# A 90-residue minibinder against an Actinomycetaceae DUF222 protein

## Target and starting point

The target is a DUF222 domain-containing protein from Actinomycetaceae; DUF marks a domain of unknown function. The sequence used may be one domain of the full protein.

Target sequence: MTTYNQTVYNKNYTSDALAALVAKQTAYGAFLGPDAVTLIGAELMAQRINPTNTELEAASRALCSRQVDGAAPPRIPDIIRAIRAQTIQAAMRTLPPELAGLLARLPEARHEAIKREYFSTVKAGMPAGEAVDEITHNHKHELETPRYVAYQYQPQINQ

The site centers on a target loop, G29 to D35, with F31 in it. Next to it, one helix offers T38, L39, A42, E43 and A46. A second stretch supplies P73 and R75 from a loop and I76 and P77 from a helix. The surface is therefore mixed: greasy patches, acidic D35 and E43, and basic R75.

The binder is a minibinder whose first two helices carry all the mutations below except one, or sit beside them in the connecting loop.

Starting design: MNKKIKNKLKSIFDYIRSIVRLGMENAEERIAEYIKEAAKILGLDVDTVIDLLIEFFEEYLEEDDGDDSDRDKKLMLRALKSIKKKRKKR

The two are predicted to dock like this:
């Protein structure tokens, strides 16, 4: 019964796709260590990267493609970088629900600028969850203006 | 130093850095187990691998630029020396 550390690692420790990625890289010569799945999962959690199985599979293919040319087998930072790249590509294609919720409370004229800010921030390497938090913080003053208060009052009451 | 051996030492370095930076439980046990596996694969004595890693970290620590990574570097080196000391007692 090891509840407090299992909670931190269970989301990533039991991921079949992450375990498959690590096993494939190890078979190709990567020297990742005995607890690599757990360690990489903890790194992803610390960086607020929550990859889907599809993204993990894509990262595995990208890492393998690099090795076809005789590149050195990946180290843990290389694997984290490959996984992050896949989550960034996915984030560039969709808006997180939290950001969509923020935009719904702001005038439509503001939406494109804030979307550009989000995508630019994520493209620069910030994890999507962190980017949403920062953008929400930077723009919360706009929700407090009389114009935005009036908008929130009417649509939310009628809806 | 052999390119293959150097790459393995870099992998161990990256592993130790991650363990220390994340504050993972049983850090010394995790590091010691990795070093044992690495030594087997490299065909080197475990104490030789530890000595090589300590030398590598001491050279790396000479680049004092004043950022917060200095604490992590010191913790990494302390962990390696602790592992070495515990092996000598056996």
């Amino acid at each position: 019964m090891t509840t407090y550390n299992q909670t931190v690692y269970n989301k990533n420790y039991t991921s079949d796709a992450l375990a498959a990625l690590v096993a494939k890289q190890t078979a190709y010569g990567a020297f990742l260590g005995p607890d690599a799945v757990t360690l990489i999962g903890a790194e992803l959690m610390a960086q607020r990267i929550n990859p889907t199985n599809t993204e993990l599979e894509a990262a595995s293919r990208a890492l393998c493609s690099r090795q076809v040319d005789g590149a050195a087998p990946p180290r843990i930072p290389d694997i984290i970088r490959a996984i992050r790249a896949q989550t960034i590509q996915a984030a560039m294609r969709t808006l997180p629900p939290e950001l969509a919720g923020l935009l719904a409370r702001l005038p439509e004229a503001r939406h494109e600028a804030i979307k550009r800010e989000y995508f630019s921030t994520v493209k620069a390497g910030m994890p999507a969850g962190e980017a949403v938090d920062e953008i929400t913080h930077n723009h919360k003053h706009e929700l407090e203006t009389p114009r935005y208060v009036a908008y929130q009052y009417q649509p939310q009451i009628n809806q | 130093m052999n390119k293959k051996i150097k790459n393995k030492l870099k992998s161990i370095f990256d592993y130790i850095r991650s363990i220390v930076r994340l504050g993972m439980e049983n850090a010394e046990e995790r590091i010691a187990e990795y070093i044992k596996e690495a030594a087997k694969i490299l065909g080197l004595d475990v104490d030789t691998v530890i000595d090589l890693l300590i030398e590598f970290f001491e050279e790396y620590l000479e680049e004092d630029d004043g950022d917060d990574s200095d604490r992590d570097k010191k913790l990494m080196l302390r962990a390696l020396k602790s592992i070495k000391k515990k092996r000598k007692k056996r």

Both the structures and the verdicts on binding come from a prediction model's scoring of the interface; nothing here is measured at the bench. The model does not settle on a trustworthy pose for the starting design, so its contacts are unknown. It serves as the first reference.

## Step 1: S18R, R21N and E25V

S to R at position 18 and R to N at position 21 fall on binder helix 1; E to V at position 25 is in the loop after it. What the old residues touch is unknown. The trio is predicted to destabilize the complex, and the reference stays. With no reliable pose before or after, the contacts cannot say why.

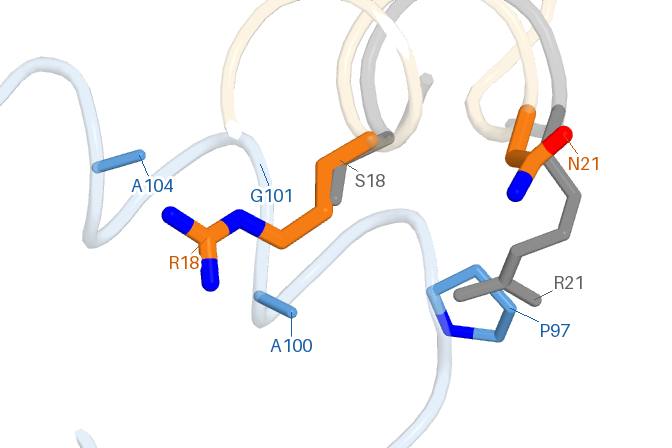
Binder mutations S18R and R21N near target P97, A100, G101 and A104, with old side chains in gray, new ones in orange and target residues in blue. Only one of the repeated predictions is pictured each time, with dashes for its possible hydrogen bonds; the discussion ignores those that don't recur across predictions.

## Step 2: D14L and A38L

D to L at position 14 (helix 1) swaps an acid for a greasy side chain, and A to L at position 38 (helix 2) adds bulk. Neither old residue has a known partner. Together they are predicted to destabilize the complex, so the reference is unchanged. The pose remains unreliable, and the cause stays open.

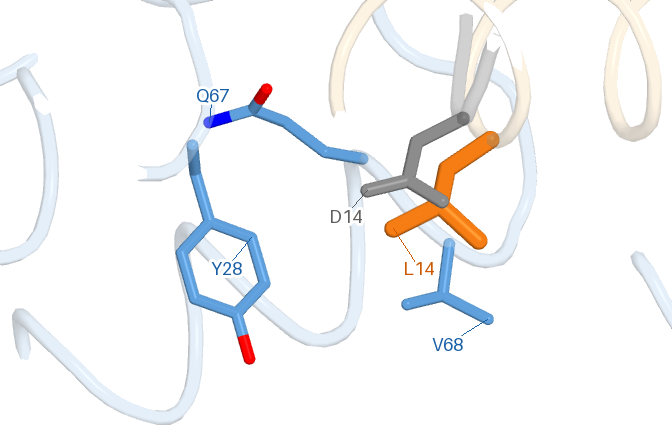
Binder mutation D14L near target Y28, Q67 and V68.

## Step 3: R30Y and Y34R

Both changes are on helix 2: R to Y at position 30 and Y to R at position 34, so a positive charge and an aromatic ring trade places. The prediction is again a destabilized complex, and the reference is kept. No dependable contacts exist to explain it.

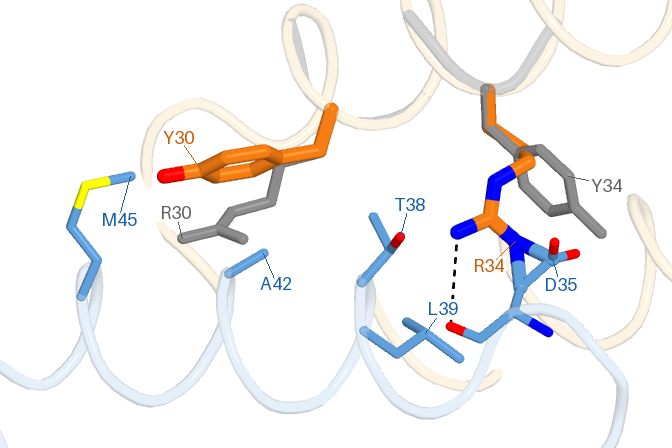
Binder mutations R30Y and Y34R near target D35, T38, L39, A42 and M45.

## Step 4: D14Y, L22F and I41K

On helix 1, D becomes Y at position 14 and L becomes F at position 22; on helix 2, I becomes K at position 41. The old contacts are still unknown. This set, too, is predicted to destabilize the complex and is not carried forward. Which of the three matters cannot be told.

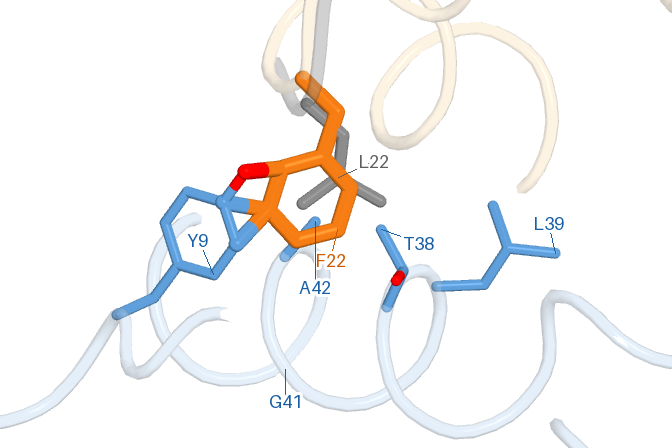
Binder mutation L22F near target Y9, T38, L39, G41 and A42.

## Step 5: K10Q and Y34I

K to Q at position 10 removes a charge from helix 1, while Y to I at position 34 removes a ring and a hydroxyl from helix 2. The pair is predicted to destabilize the complex, leaving the starting design as the reference. Once more, the model gives no contacts firm enough to interpret.

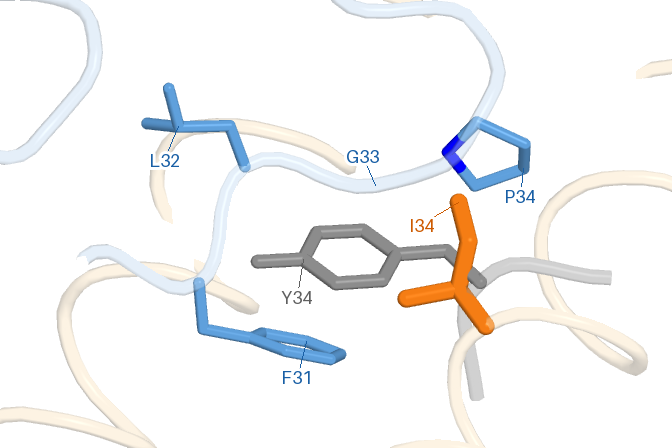
Binder mutation Y34I near target F31, L32, G33 and P34.

## Step 6: E33R and E63D

E to R at position 33 reverses a charge on helix 2. E to D at position 63 keeps its charge and shortens the side chain, in a loop further along the binder. This pair is predicted to stabilize the complex and becomes the new reference. The pose is now clear enough to read: R33 forms a salt bridge with target D35, whereas D63 has no lasting target contact. Opposite charges at position 33 are the likely reason, though the two mutations are not separated.

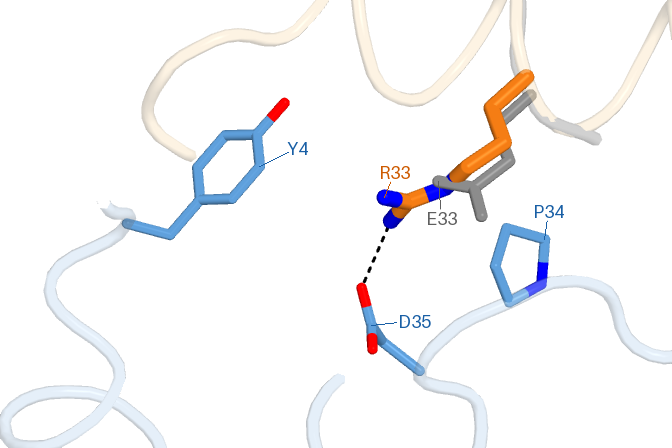
Binder mutation E33R near target Y4, P34 and D35.

## Step 7: R21Q and Y34R

In the reference, R21 forms a salt bridge with target E43. Y34 packs against F31, L32, G33 and P34, and its side chain hydrogen-bonds to the backbone of F31 and G33. The mutations are R to Q at position 21 and Y to R at position 34. Together they are predicted to destabilize the complex strongly, and the reference holds. The reliable pose disappears; losing a charge pair and an aromatic ring at once probably contributes.

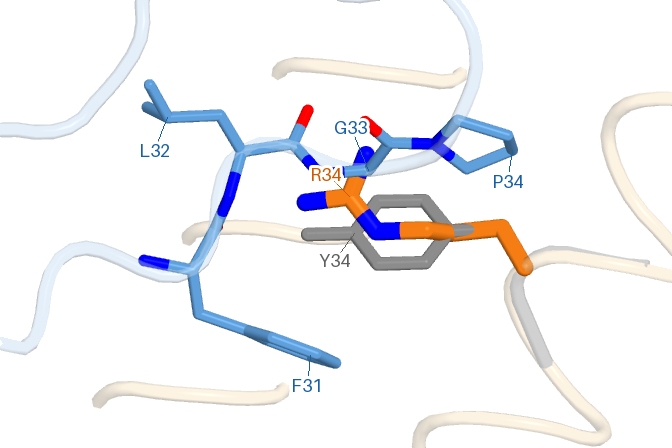
Binder mutation Y34R on the earlier design's pose, near target F31, L32, G33 and P34.

## Step 8: L22S and G23N

L22, on helix 1, packs against target A42 and E43; G23, in the loop, has no lasting contact. L to S at position 22 and G to N at position 23 are predicted to destabilize the complex by a wide margin, so neither is kept. The pose is no longer reliable. Serine is smaller and more polar than leucine, which plausibly weakens the packing.

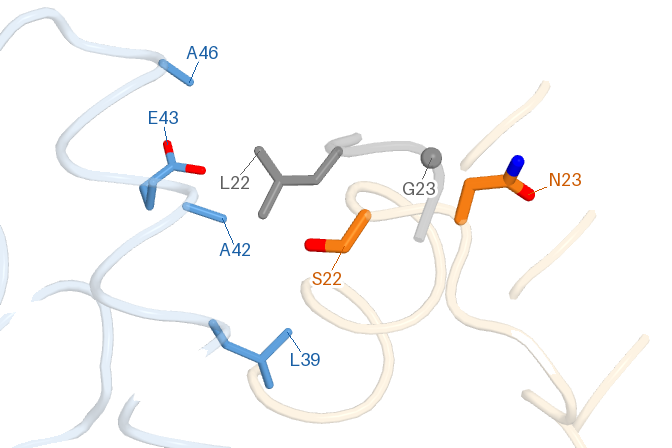
Binder mutations L22S and G23N near target L39, A42, E43 and A46.

## Step 9: L22I and I41Q

Here L22, still against A42 and E43, changes to I, a side chain of equal size but different branching. I41, which packs on target F31 from helix 2, changes to Q. The complex is predicted to be strongly destabilized, and the reference stands. No firm pose remains. A polar glutamine probably suits F31 less well than isoleucine, but the share due to L22I is unknown.

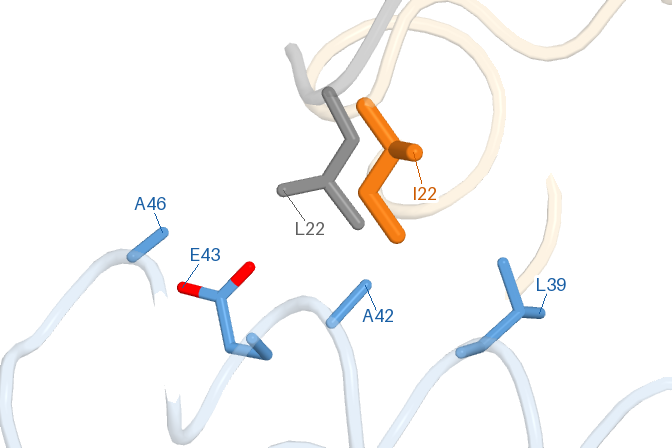
Binder mutation L22I near target L39, A42, E43 and A46.

## Step 10: D14V and R33F

D14 packs against target R75 and P77 and forms a salt bridge with R75; R33 pairs with D35. D to V at position 14 and R to F at position 33 are, in combination, predicted to destabilize the complex severely. The reference does not change. The model loses its confident pose, and the likely reason is that both charge pairs are gone.

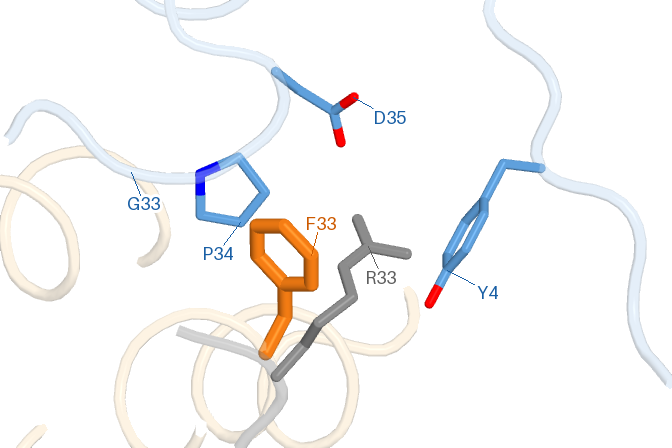
Binder mutation R33F on the earlier design's pose, near target Y4, G33, P34 and D35.

## Step 11: R21S and Y34L

The same two positions as in step 7 change again, now R to S at 21 and Y to L at 34. At stake are the salt bridge with E43 and the tyrosine's packing and hydrogen bonds along the F31 to P34 loop. A large destabilization is predicted, and the reference remains. Leucine is greasy but has no hydroxyl to hydrogen-bond with, and serine has no charge for E43; either could account for the lost pose.

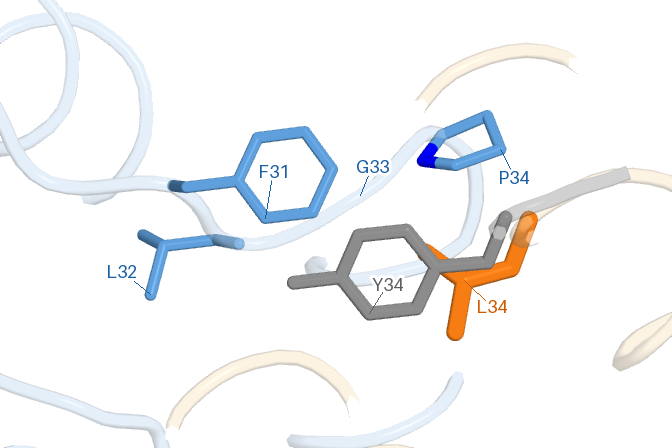
Binder mutation Y34L near target F31, L32, G33 and P34.

## Step 12: D14N, G23R and A38V

D to N at position 14 nearly preserves size but removes the charge facing R75. G to R at position 23 alters a loop residue without lasting contacts, and A to V at position 38 enlarges a helix 2 residue that packs on F31. The trio is predicted to destabilize the complex strongly and is dropped. The pose becomes unreliable; the lost charge at position 14 is one plausible cause among three changes.

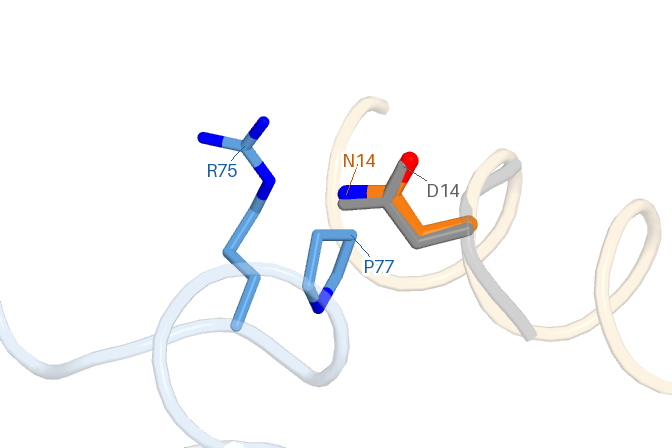
Binder mutation D14N on the earlier design's pose, near target R75 and P77.

## Step 13: K8V and K10L

Both lysines are on helix 1: K8 packs on target F31 and K10 on R75. They become V and L. The double mutation is predicted to stabilize the complex and becomes the new reference. V8 still packs on F31 and L10 on R75, while Y34 loses its hydrogen bond to the G33 backbone. A greasy valine probably suits F31, and L10 no longer sets a positive charge beside R75, but the two effects are not separated.

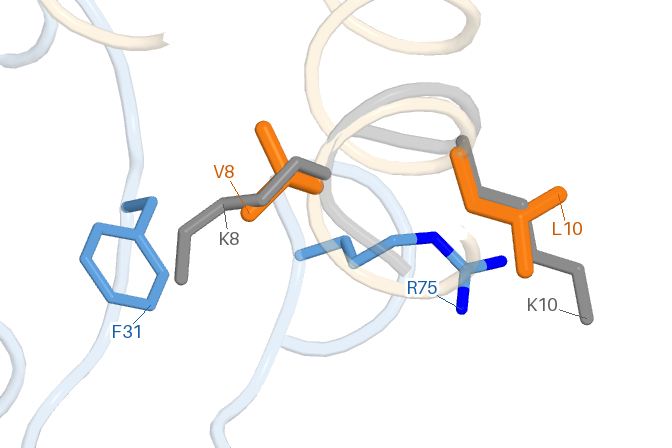
Binder mutations K8V and K10L near target F31 and R75.

## Step 14: Y15S and L22A

Y15, on helix 1, packs against target G33, P34 and L39, and its side chain hydrogen-bonds to the P34 backbone. L22 packs on A42 and E43. With Y to S at position 15 and L to A at position 22, the complex is predicted to be strongly destabilized, and the reference is retained. The pose is lost. Both replacements are much smaller, so lost packing is the probable reason.

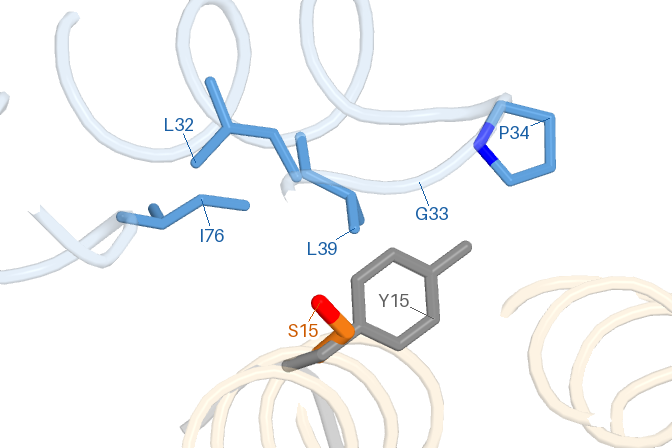
Binder mutation Y15S near target L32, G33, P34, L39 and I76.

## Step 15: N7F, I19Q and I41L

N7, near the start of helix 1, only grazes target A72 and R75. I19 packs on L39, and I41 on F31. The mutations are N to F, I to Q and I to L, respectively. They are predicted to stabilize the complex by a large margin and become the new reference. F7 now packs on F31, P73 and R75, while Q19 and L41 keep their predecessors' contacts. S11 also gains packing on F31, M24 on A42 and R30 on D35. The new aromatic surface at position 7 is the likeliest contributor, though the mutations are not tested apart.

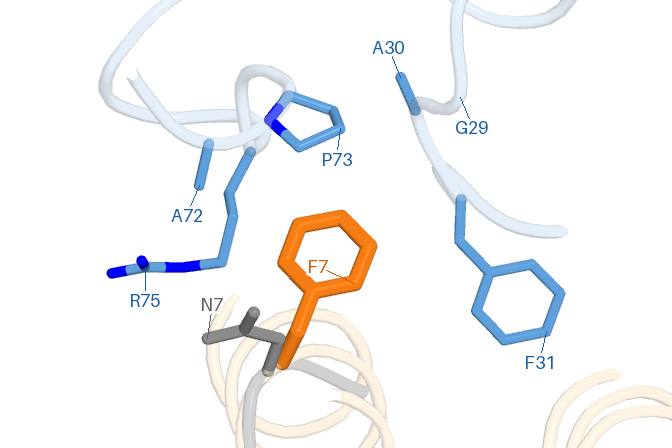
Binder mutation N7F near target G29, A30, F31, A72, P73 and R75.

## Step 16: F7W and Y15M

F7 packs on F31, P73 and R75. Y15 packs on G33, P34, L39 and I76 and hydrogen-bonds to the P34 backbone. F to W at position 7 and Y to M at position 15 are predicted to destabilize the complex strongly, so the reference stays.

W7 packs on A30, F31 and P73 and hydrogen-bonds to the P73 backbone, but loses R75. M15 packs on F31, L32 and L39. Y34 shifts from F31 toward D35, M24 loses A42, and I12 gains F31. Methionine cannot replace tyrosine's hydrogen bond, which may be part of the cause.

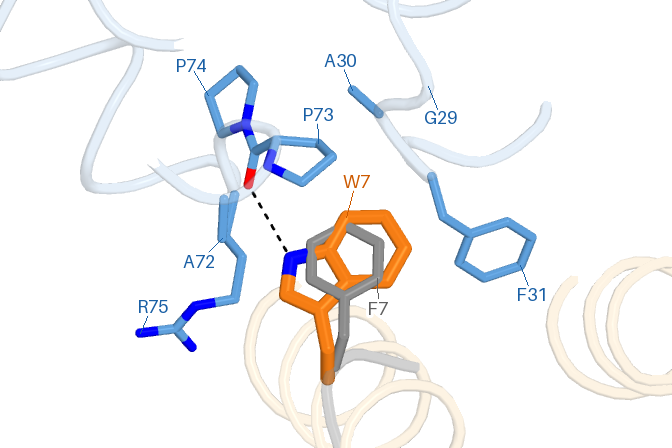
Binder mutations F7W and Y15M near target G29, A30, F31, A72, P73, P74 and R75.

## The final design

The best design overall is the one from step 15, carrying N7F, K8V, K10L, I19Q, E33R, I41L and E63D. Its complex is predicted to be far more stable than the start's, with a confident interface.

Final design: MNKKIKFVLLSIFDYIRSQVRLGMENAEERIARYIKEAAKLLGLDVDTVIDLLIEFFEEYLEDDDGDDSDRDKKLMLRALKSIKKKRKKR

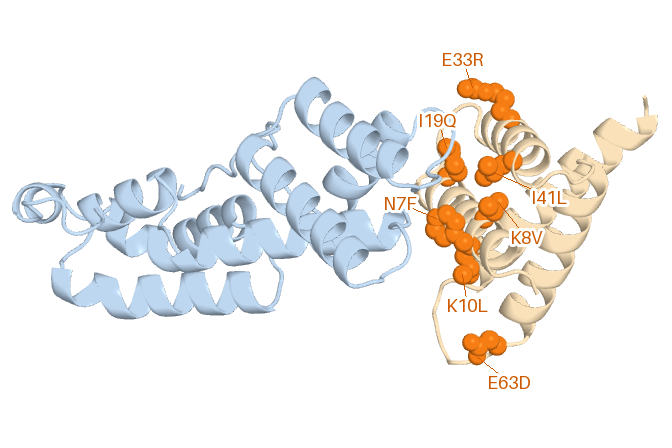
The whole final complex, with the target in pale blue, the binder in pale orange and the side chains that differ from the start as orange spheres.

## What this target wants from a binder

The predictions favor a greasy cover over target F31. F7, V8 and L41 provide much of it, with A38 and Y34 alongside. Lysine or glutamine at position 41 appears only in losing sets, as do larger residues at position 38. At position 7, phenylalanine is favored; tryptophan fails only in company with Y15M.

They also favor tyrosines at positions 15 and 34, which combine packing with hydrogen bonds to the loop's backbone. Arginine, isoleucine and leucine at 34, and serine and methionine at 15, all lose, though always with a partner mutation.

Charges are best matched: D14 to R75, R21 to E43, and R30 and R33 to D35. Every replacement tried at positions 14 and 21 belongs to a losing set, including the near-isosteric D14N. Leucine at position 22 fits against A42 and E43, and neither smaller, larger nor differently branched substitutes are favored there.

Leucine at position 10 is tolerated beside R75, but glutamine's failure there came with Y34I, so it says little about position 10 alone. Because mutations were always tested in groups, these are preferences to check one at a time, and whether the design truly binds remains unknown.